# Nanobody design against an Rpb7-like protein

The target is the RNA polymerase Rpb7-like N-terminal domain-containing protein from Palpitomonas bilix.

Target sequence: MFFVVKIRRSFVVPPKELHESLDQFIEEKLRSEVEGTCSARYGYILAMVEFEKNGPGKYQQGTGNIEYSITYEALVFRPFKGEVVDCVVENVTPMGFHGSVGPLRLFVNMEAADFDFNPTLKTYSSIDGVEIKKGSEVRVRLFGLNFSKDGYSAVASMTDDFLGVMTSG

Starting nanobody, numbered sequentially along the chain: EVQLVESGGGVVQPGGSLRLSCVASRINFRLAIMAWYRQTPGNQRDWLATIIPGGYTVYADSVKGRFTVSRDNAKNTVYLQMNSLRPEDTALYYCRDLKDGYWGQGTLVTVSS

A model of the two together, with the target as the first chain:
């Protein structure tokens, strides 16, 4: 679910930034551009760990800019189909509940579950006294994932053994 | 205006422990992805640990097993428990709100015999 990956990209530096603080400028600008972004290919970038310039750069005639090839290491959040995750319930509806794991938003269908929905309290309750409400921690398995630049979503289930509402340790 | 205030730094002997705190104000802390970095003179800031909403934590290999990140949403505070400290851990330690890109001012940790 969490990975360190190497990502290669170009980075254009204007002439006024070509001074002894160049690496600080690149670091600040690159971090601001990549951290907290969604990538369908790499995942959600949690942190830029480090970067390096791949050579001296390429002068651009007409502007005076220098184009660098940059390689940076990033910590990414990338969930996979079949993973078991612990989510926090954010919203409860008659069809089921919505939960989250960091930037991942997920839905669990409760229509076939042995839980009763209370529309006034916005809770699910089982005959065994187990309750699901906003703020509950639920262990689920992911079985459908959609990744885009705009966000990550999933469908999940709590019906398998060892899944469901988590007891406090 | 957003503020992140680190504290808990100081001088400690090798093998000792310190607990750093970072108090956040004027952010939605419950949804914040918080991280710790450190910096030595002449080097880039090194990522150490990240904690995301829901209690998931990830550590750099250099500190895994010795450092523990945690959060208290009621106090808008993220912690870094540092155990088995080494002279190499001497640095300025920063917390960060990852989503909005805010940094604290840092707290100095010195590990010396």
């Amino acid at each position: 679910m969490f990975f360190v990956v190497k990502i290669r990209r170009s980075f254009v530096v204007p002439p006024k930034e070509l001074h002894e603080s160049l690496d600080q400028f690149i670091e600040e600008k690159l971090r601001s551009e990549v951290e907290g972004t969604c990538s369908a290919r790499y995942g959600y970038i949690l942190a830029m760990v480090e970067f390096e310039k791949n050579g001296p750069g390429k002068y651009q005639q007409g502007t005076g800019n220098i184009e660098y090839s940059i390689t940076y290491e990033a910590l990414v959040f990338r969930p996979f189909k079949g993973e078991v995750v612990d989510c926090v319930v954010e919203n409860v509806t008659p069809m089921g509940f919505h939960g989250s794991v960091g930037p991942l938003r997920l839905f669990v269908n409760m229509e076939a579950a042995d839980f009763d929905f209370n529309p006034t309290l916005k809770t699910y309750s089982s005959i065994d006294g187990v309750e699901i409400k906003k703020g509950s921690e639920v262990r689920v398995r992911l079985f459908g994932l959609n990744f885009s630049k705009d966000g990550y979503s999933a469908v999940a289930s709590m019906t398998d053994d060892f899944l469901g509402v988590m007891t406090s340790g | 205006e957003v503020q992140l205030v680190e504290s808990g730094g100081g001088v400690v002997q090798p093998g000792g422990s310190l607990r750093l705190s970072c108090v956040a104000s004027r952010i939605n802390f419950r949804l914040a992805i918080m991280a710790w970095y450190r910096q030595t003179p002449g080097n880039q800031r090194d990522w150490l640990a990240t904690i995301i909403p829901g209690g998931y934590t990830v550590y750099a290999d250099s500190v895994k097993g010795r450092f523990t990140v945690s959060r208290d949403n009621a106090k808008n505070t993220v912690y870094l428990q540092m155990n088995s400290l080494r002279p190499e851990d001497t640095a300025l330690y920063y917390c960060r709100d990852l989503k909005d890109g805010y940094w604290g001012q840092g707290t100095l940790v010195t590990v010396s015999s």

All structures and effects here come from computer predictions, and none is measured.

## CDR1 and its neighbors

Step 1. The binder's Asn28, in CDR1, makes no lasting contact with the target. What does Asn28 to Asp do?

Result: The mutation is predicted to be neutral and is not kept. Asp28 also stays clear of the target, which probably explains the tolerance, although the binder's Arg30 now lies near the target's like-charged Lys134.

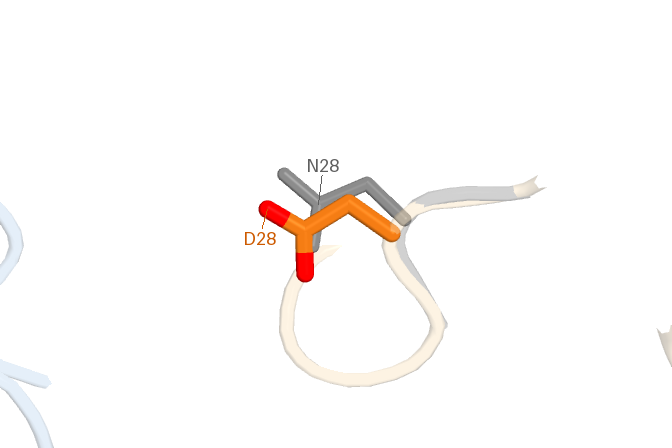
Asn28 to Asp, with no target residue near enough to draw; close-ups show old side chains in gray, new ones in orange and target residues in blue. Dashes in these pictures mark polar contacts in a single prediction; the text follows the consensus of the predictions, so the two can differ.

Step 2. The binder's Ile33 (CDR1) rests against the target's Tyr44, and Arg96 (CDR3) forms a salt bridge with the target's Glu35. What follows from Ile33 to Leu together with Arg96 to Val?

Result: Computed binding goes down sharply, and the complex cannot be placed reliably. Valine cannot form the salt bridge, but either mutation could contribute.

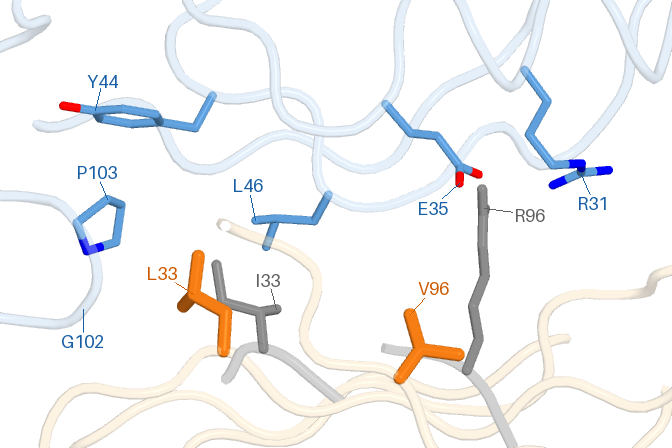
Ile33 to Leu and Arg96 to Val, with target Arg31, Glu35, Tyr44 and Leu46.

Step 3. In the binder's CDR2, Gly54 grazes the target's Val88, while Val58 lies on the target's Phe2 and Leu75. How does Gly54 to Asp with Val58 to Ile fare?

Result: The pair comes out behind in the prediction. Ile58 keeps the same partners, and Asp54 brushes the target's Val101. Elsewhere, the binder's Gln44 meets the target's Glu50, but Ile33, Tyr37 and Tyr56 lose their respective contacts with the target's Tyr44, Glu35 and Met1. This suggests that the binder shifts, though neither mutation can be singled out.

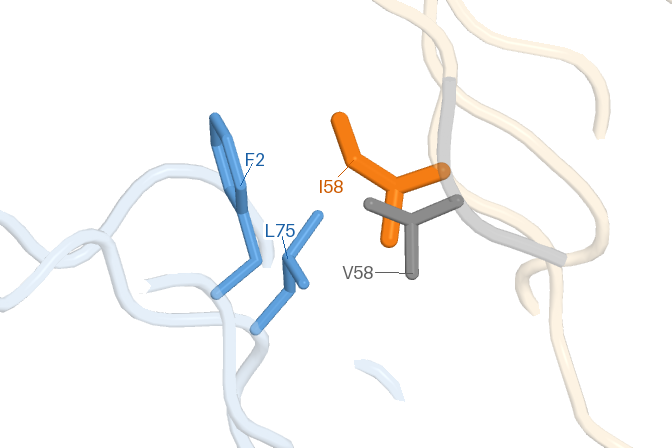
Val58 to Ile, with target Phe2 and Leu75.

Step 4. What about Ile33 to Leu alone, at the binder's contact with the target's Tyr44?

Result: It is predicted to weaken binding, and the pose becomes uncertain. Leucine is similar in size and hydrophobicity, so isoleucine's branch next to the backbone may matter for the fit.

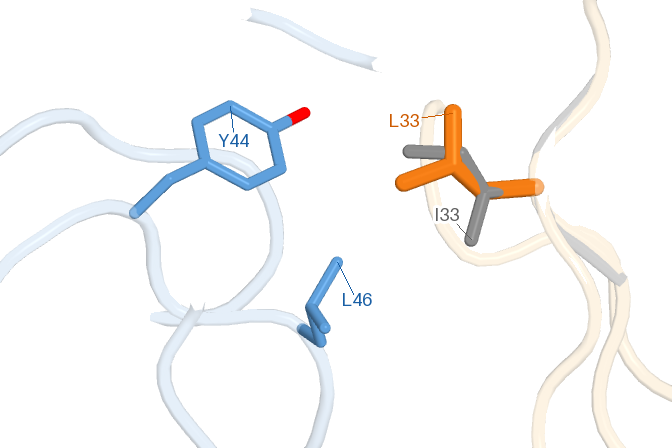
Ile33 to Leu, with target Tyr44 and Leu46.

## Around the target's Phe2, Tyr44 and Glu35

Step 5. The binder's Val58 covers the target's Phe2 and Leu75. What is the effect of Val58 to Thr?

Result: The variant comes out far behind in the prediction, with no dependable pose. Threonine keeps valine's shape but replaces a methyl with a hydroxyl, which probably finds no partner on this nonpolar patch.

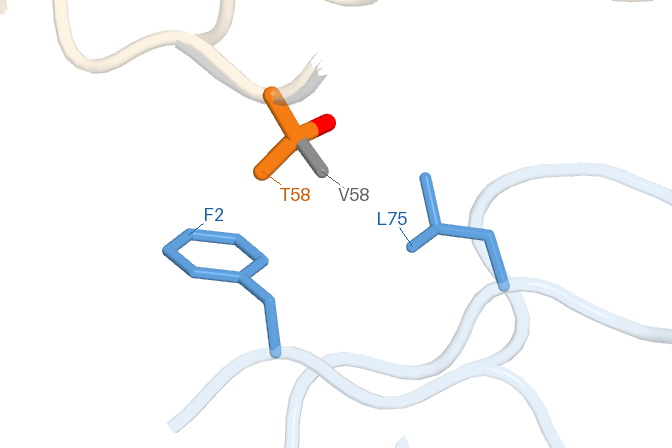
Val58 to Thr, with target Phe2 and Leu75.

Step 6. The binder's Ile33 leans on the target's Tyr44. How does Ile33 to Pro compare?

Result: Proline is predicted to be strongly deleterious, and no clear binding mode emerges. It has a shorter reach and no backbone NH, so it may disturb both the packing and the end of CDR1.

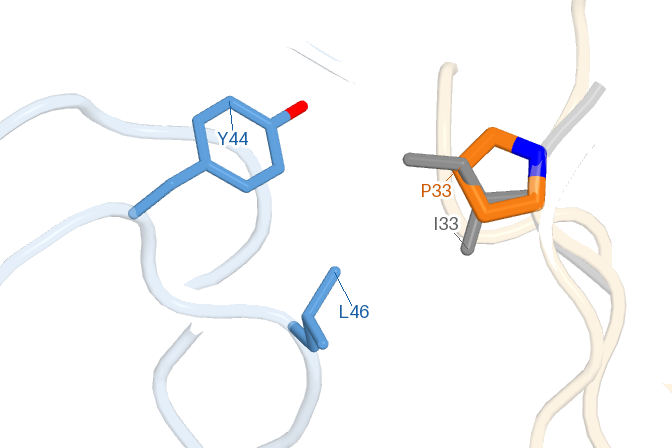
Ile33 to Pro, with target Tyr44 and Leu46.

Step 7. The binder's Arg96 pairs with the target's Glu35. What happens with Arg96 to Tyr?

Result: Computed binding drops steeply, and the pose is unreliable. Tyrosine can donate a hydrogen bond but, like valine in step 2, has no positive charge. The salt bridge is the likely loss.

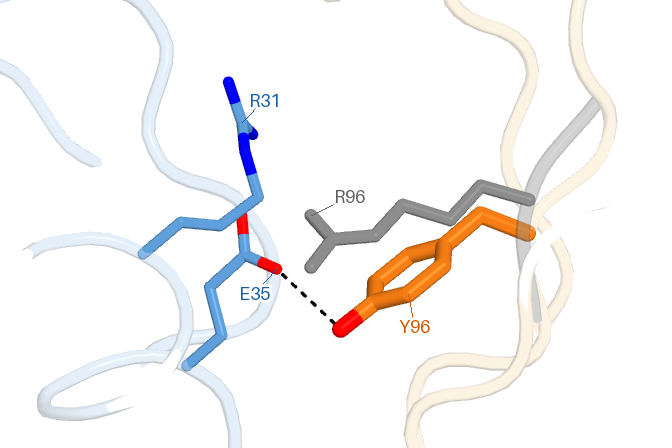
Arg96 to Tyr, with target Arg31 and Glu35.

## The CDR2 loop and nearby contacts

Step 8. The binder's Tyr56 lies against the target's Met1, Phe2, Asp86 and Val101, and hydrogen bonds to the Asp86 backbone. What does Tyr56 to Leu do?

Result: The mutation is predicted to weaken binding and leaves the binder's placement in doubt. Leucine is hydrophobic, but it lacks the flat ring and hydroxyl that seem to suit this partly polar site.

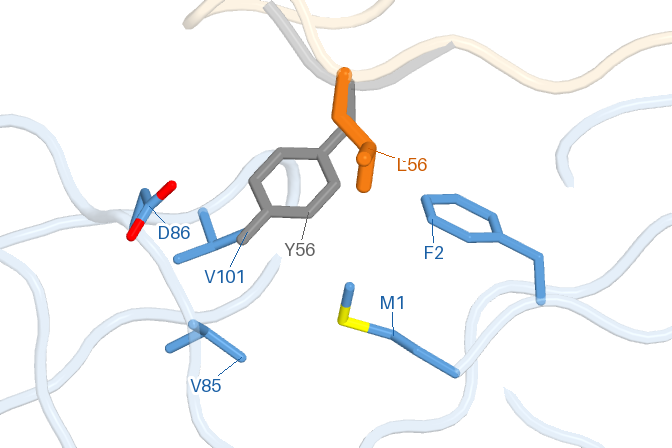
Tyr56 to Leu, with target Met1, Phe2, Asp86 and Val101.

Step 9. The binder's Gly54 only just reaches the target's Val88. How does Gly54 to Ser fare?

Result: It falls far behind in the prediction, without a trustworthy pose. So light a contact does not explain the loss. The turn may need backbone angles that favor glycine, which would also fit the aspartate variant in step 3.

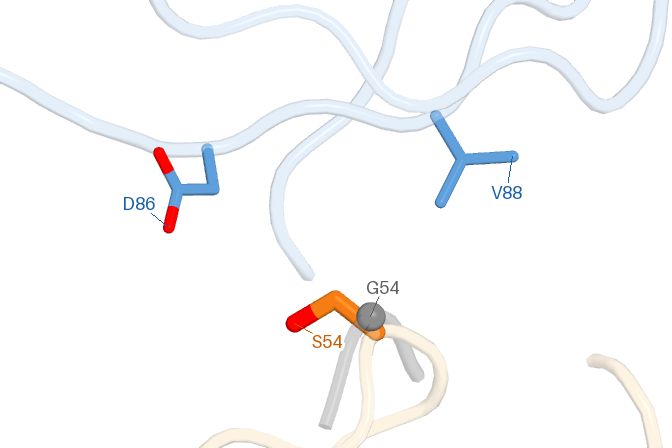
Gly54 to Ser, with target Asp86 and Val88.

Step 10. The binder's Pro53 skims the target's Gly102, and Ile33 contacts the target's Tyr44. What comes of Ile33 to Pro with Pro53 to Val?

Result: Computed binding goes down, and the pose is unresolved. The drop is smaller than with Pro33 alone, but two uncertain structures say little about what valine contributes.

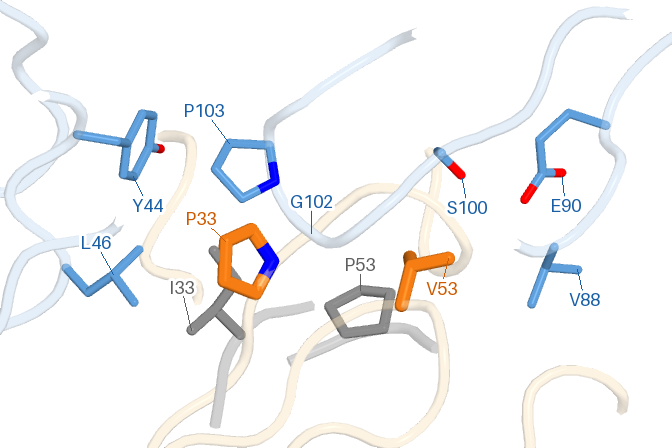
Ile33 to Pro and Pro53 to Val, with target Tyr44, Ser100 and Gly102.

Step 11. The binder's Ile33 and Leu98 (CDR3) sit on the target's Tyr44 and Leu46, respectively. What is the effect of Ile33 to Arg with Leu98 to Arg?

Result: The pair is predicted to be highly deleterious, with no settled pose. Long, charged side chains probably suit these hydrophobic contacts poorly, though their separate effects are unknown.

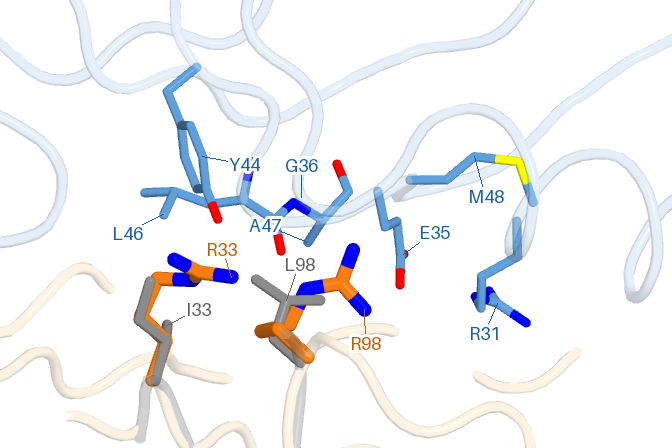
Ile33 to Arg and Leu98 to Arg, with target Glu35, Tyr44 and Leu46.

Step 12. What does Val58 to His do where the binder meets the target's Phe2 and Leu75?

Result: Histidine is predicted to weaken binding greatly, and the complex is poorly defined. Its ring is polar, so burying it here may carry a cost like that of threonine.

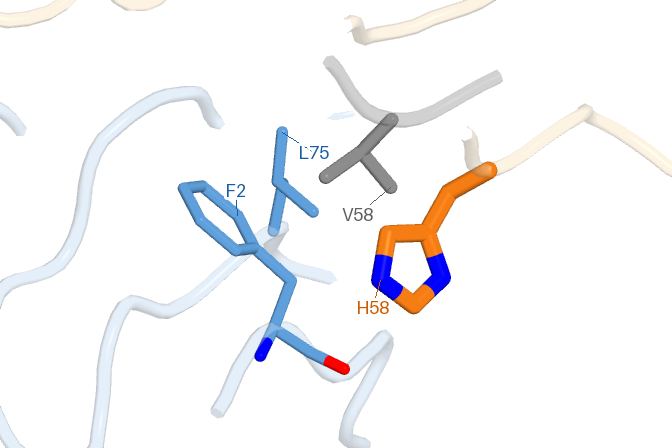
Val58 to His, with target Phe2 and Leu75.

## Around the target's Gly102 and Leu46

Step 13. The best design so far is still the starting nanobody, whose Arg30 (CDR1) has no stable target contact and whose Pro53 grazes the target's Gly102. What follows from Arg30 to Tyr with Pro53 to Thr?

Result: The pair comes out far ahead in the prediction, and both mutations are carried forward. Thr53 hydrogen bonds to the target's backbone at Ser100 and Gly102, and the binder's Ile33 gains contact with the target's Pro103. Tyr30 has no consistent partner. Threonine offers a hydroxyl and a backbone NH, both absent in proline, which plausibly helps, but the credit cannot be divided.

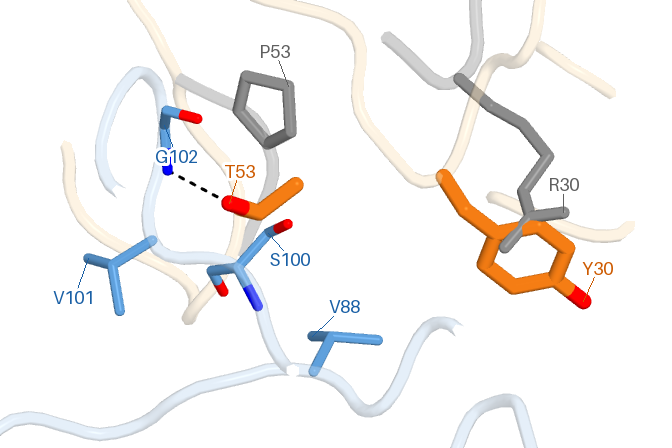
Arg30 to Tyr and Pro53 to Thr, with target Val88, Ser100, Val101 and Gly102.

Step 14. In the best design so far, Leu98 touches the target's Glu35, Gly36 and Leu46. How does Leu98 to Val compare?

Result: Computed binding goes up, and Val98 is kept. It retains only the Leu46 contact, while the binder's Arg96 and Trp103 now meet the target's Arg31, despite the like charges of the arginines. The smaller side chain may let this region settle closer.

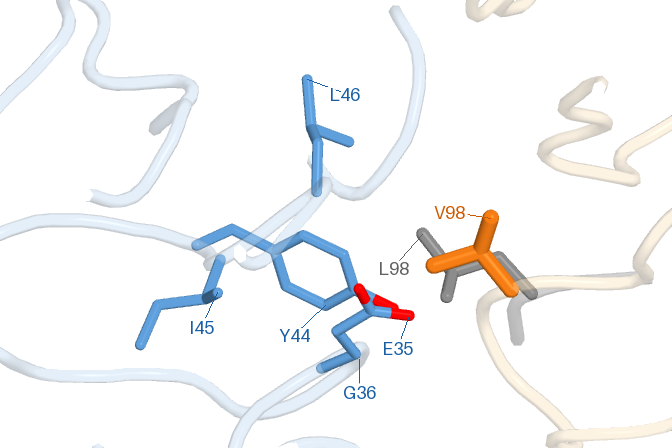
Leu98 to Val, with target Glu35, Gly36 and Leu46.

Step 15. The binder's Thr53 hydrogen bonds to the backbone of the target's Gly102. What happens with Thr53 to Gly?

Result: The mutation is predicted to be deleterious, so threonine stays. Gly53 merely brushes the target's Asp86, Val88, Val101 and Gly102, and the binder's Arg96 no longer sits so near the target's Arg31. The lost hydrogen bond and a looser loop are likely causes, suggesting that threonine offers more than the absence of proline.

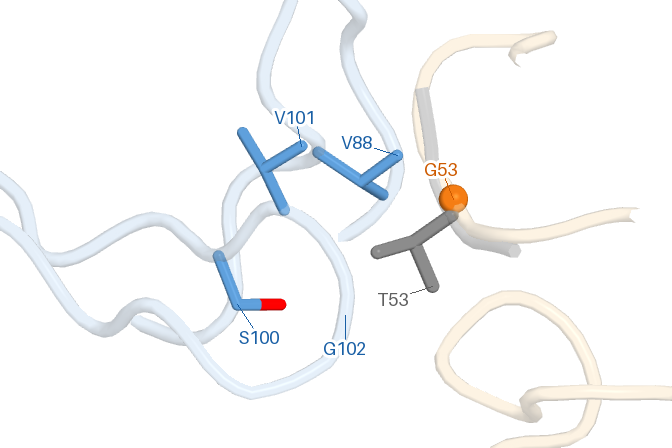
Thr53 to Gly, with target Val88, Ser100, Val101 and Gly102.

## CDR2 beside the target's Phe2

Step 16. The binder's Val58 still rests on the target's Phe2 and Leu75. What does Val58 to Trp do?

Result: Tryptophan is predicted to strengthen binding and joins the best design so far. It keeps both partners and also reaches the target's Leu46. Its broad, mostly nonpolar ring probably covers the patch better than valine, without being as polar as threonine or histidine.

CDR1 contacts change too. Asn28 hydrogen bonds to the target's Glu90, while Tyr30 lies against Glu90 and bonds through its backbone to the target's Ser100. The binder's Leu31 leaves Glu90, and Ile33 leaves the target's Tyr44 and Gly102.

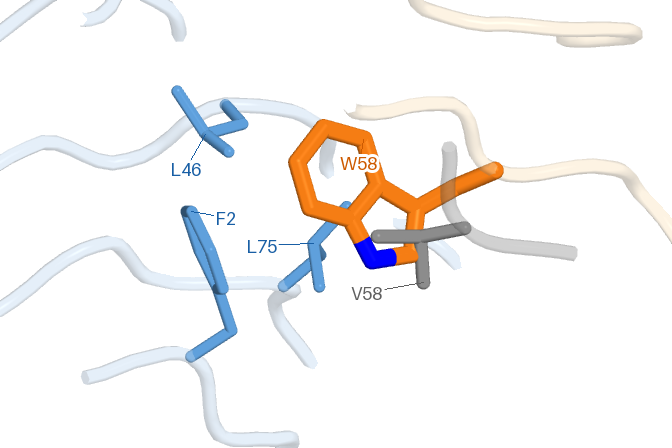
Val58 to Trp, with target Phe2, Leu46 and Leu75.

Step 17. The binder's Ile52 and Tyr56 both contact the target's Phe2 and Val101. Ile52 also touches the target's Gly102, and Tyr56 bonds to its Asp86 backbone. How does Ile52 to Ser with Tyr56 to Leu fare?

Result: Computed binding goes down heavily, and no credible pose remains. Leu56 is already unfavorable in step 8, and serine probably removes further hydrophobic cover, though it is not tested alone.

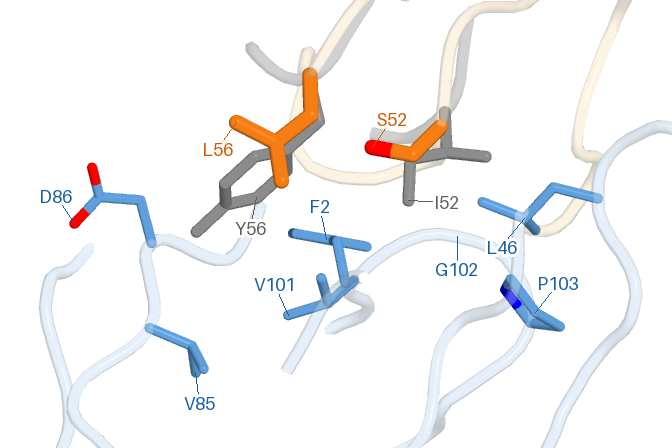
Ile52 to Ser and Tyr56 to Leu, with target Phe2, Asp86, Val101 and Gly102.

## What the target asks of a binder

The best design overall comes from step 16 and carries Arg30 to Tyr, Pro53 to Thr, Leu98 to Val and Val58 to Trp. It comes out far ahead of the start in the prediction, with a confidently modelled interface.

Final sequence: EVQLVESGGGVVQPGGSLRLSCVASRINFYLAIMAWYRQTPGNQRDWLATIITGGYTWYADSVKGRFTVSRDNAKNTVYLQMNSLRPEDTALYYCRDVKDGYWGQGTLVTVSS

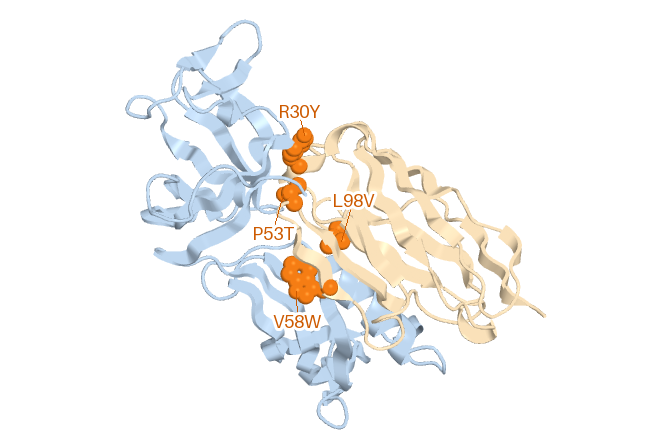
The final complex, with the target in pale blue, the binder in pale orange and side chains that differ from the start as orange spheres.

The predictions favor hydrophobic cover over the target's Phe2, Leu46, Leu75, Val101 and Pro103. The binder supplies it with a large aromatic at 58, isoleucines at 33 and 52, and Tyr56, which also bonds to the target's Asp86 backbone.

They also favor specific polar partners: threonine at binder position 53 for the target's Ser100 and Gly102, and arginine at 96 for its Glu35, which the framework's Tyr37 also hydrogen bonds. Compact valine is preferred to leucine at 98. Tyr30 ends up against the target's Val88, Glu90 and Lys134, but its own contribution is untested.

The predictions argue against threonine or histidine at binder position 58, losing the charge at 96, and replacing Ile33, Gly54 or Tyr56, even with a side chain that looks similar.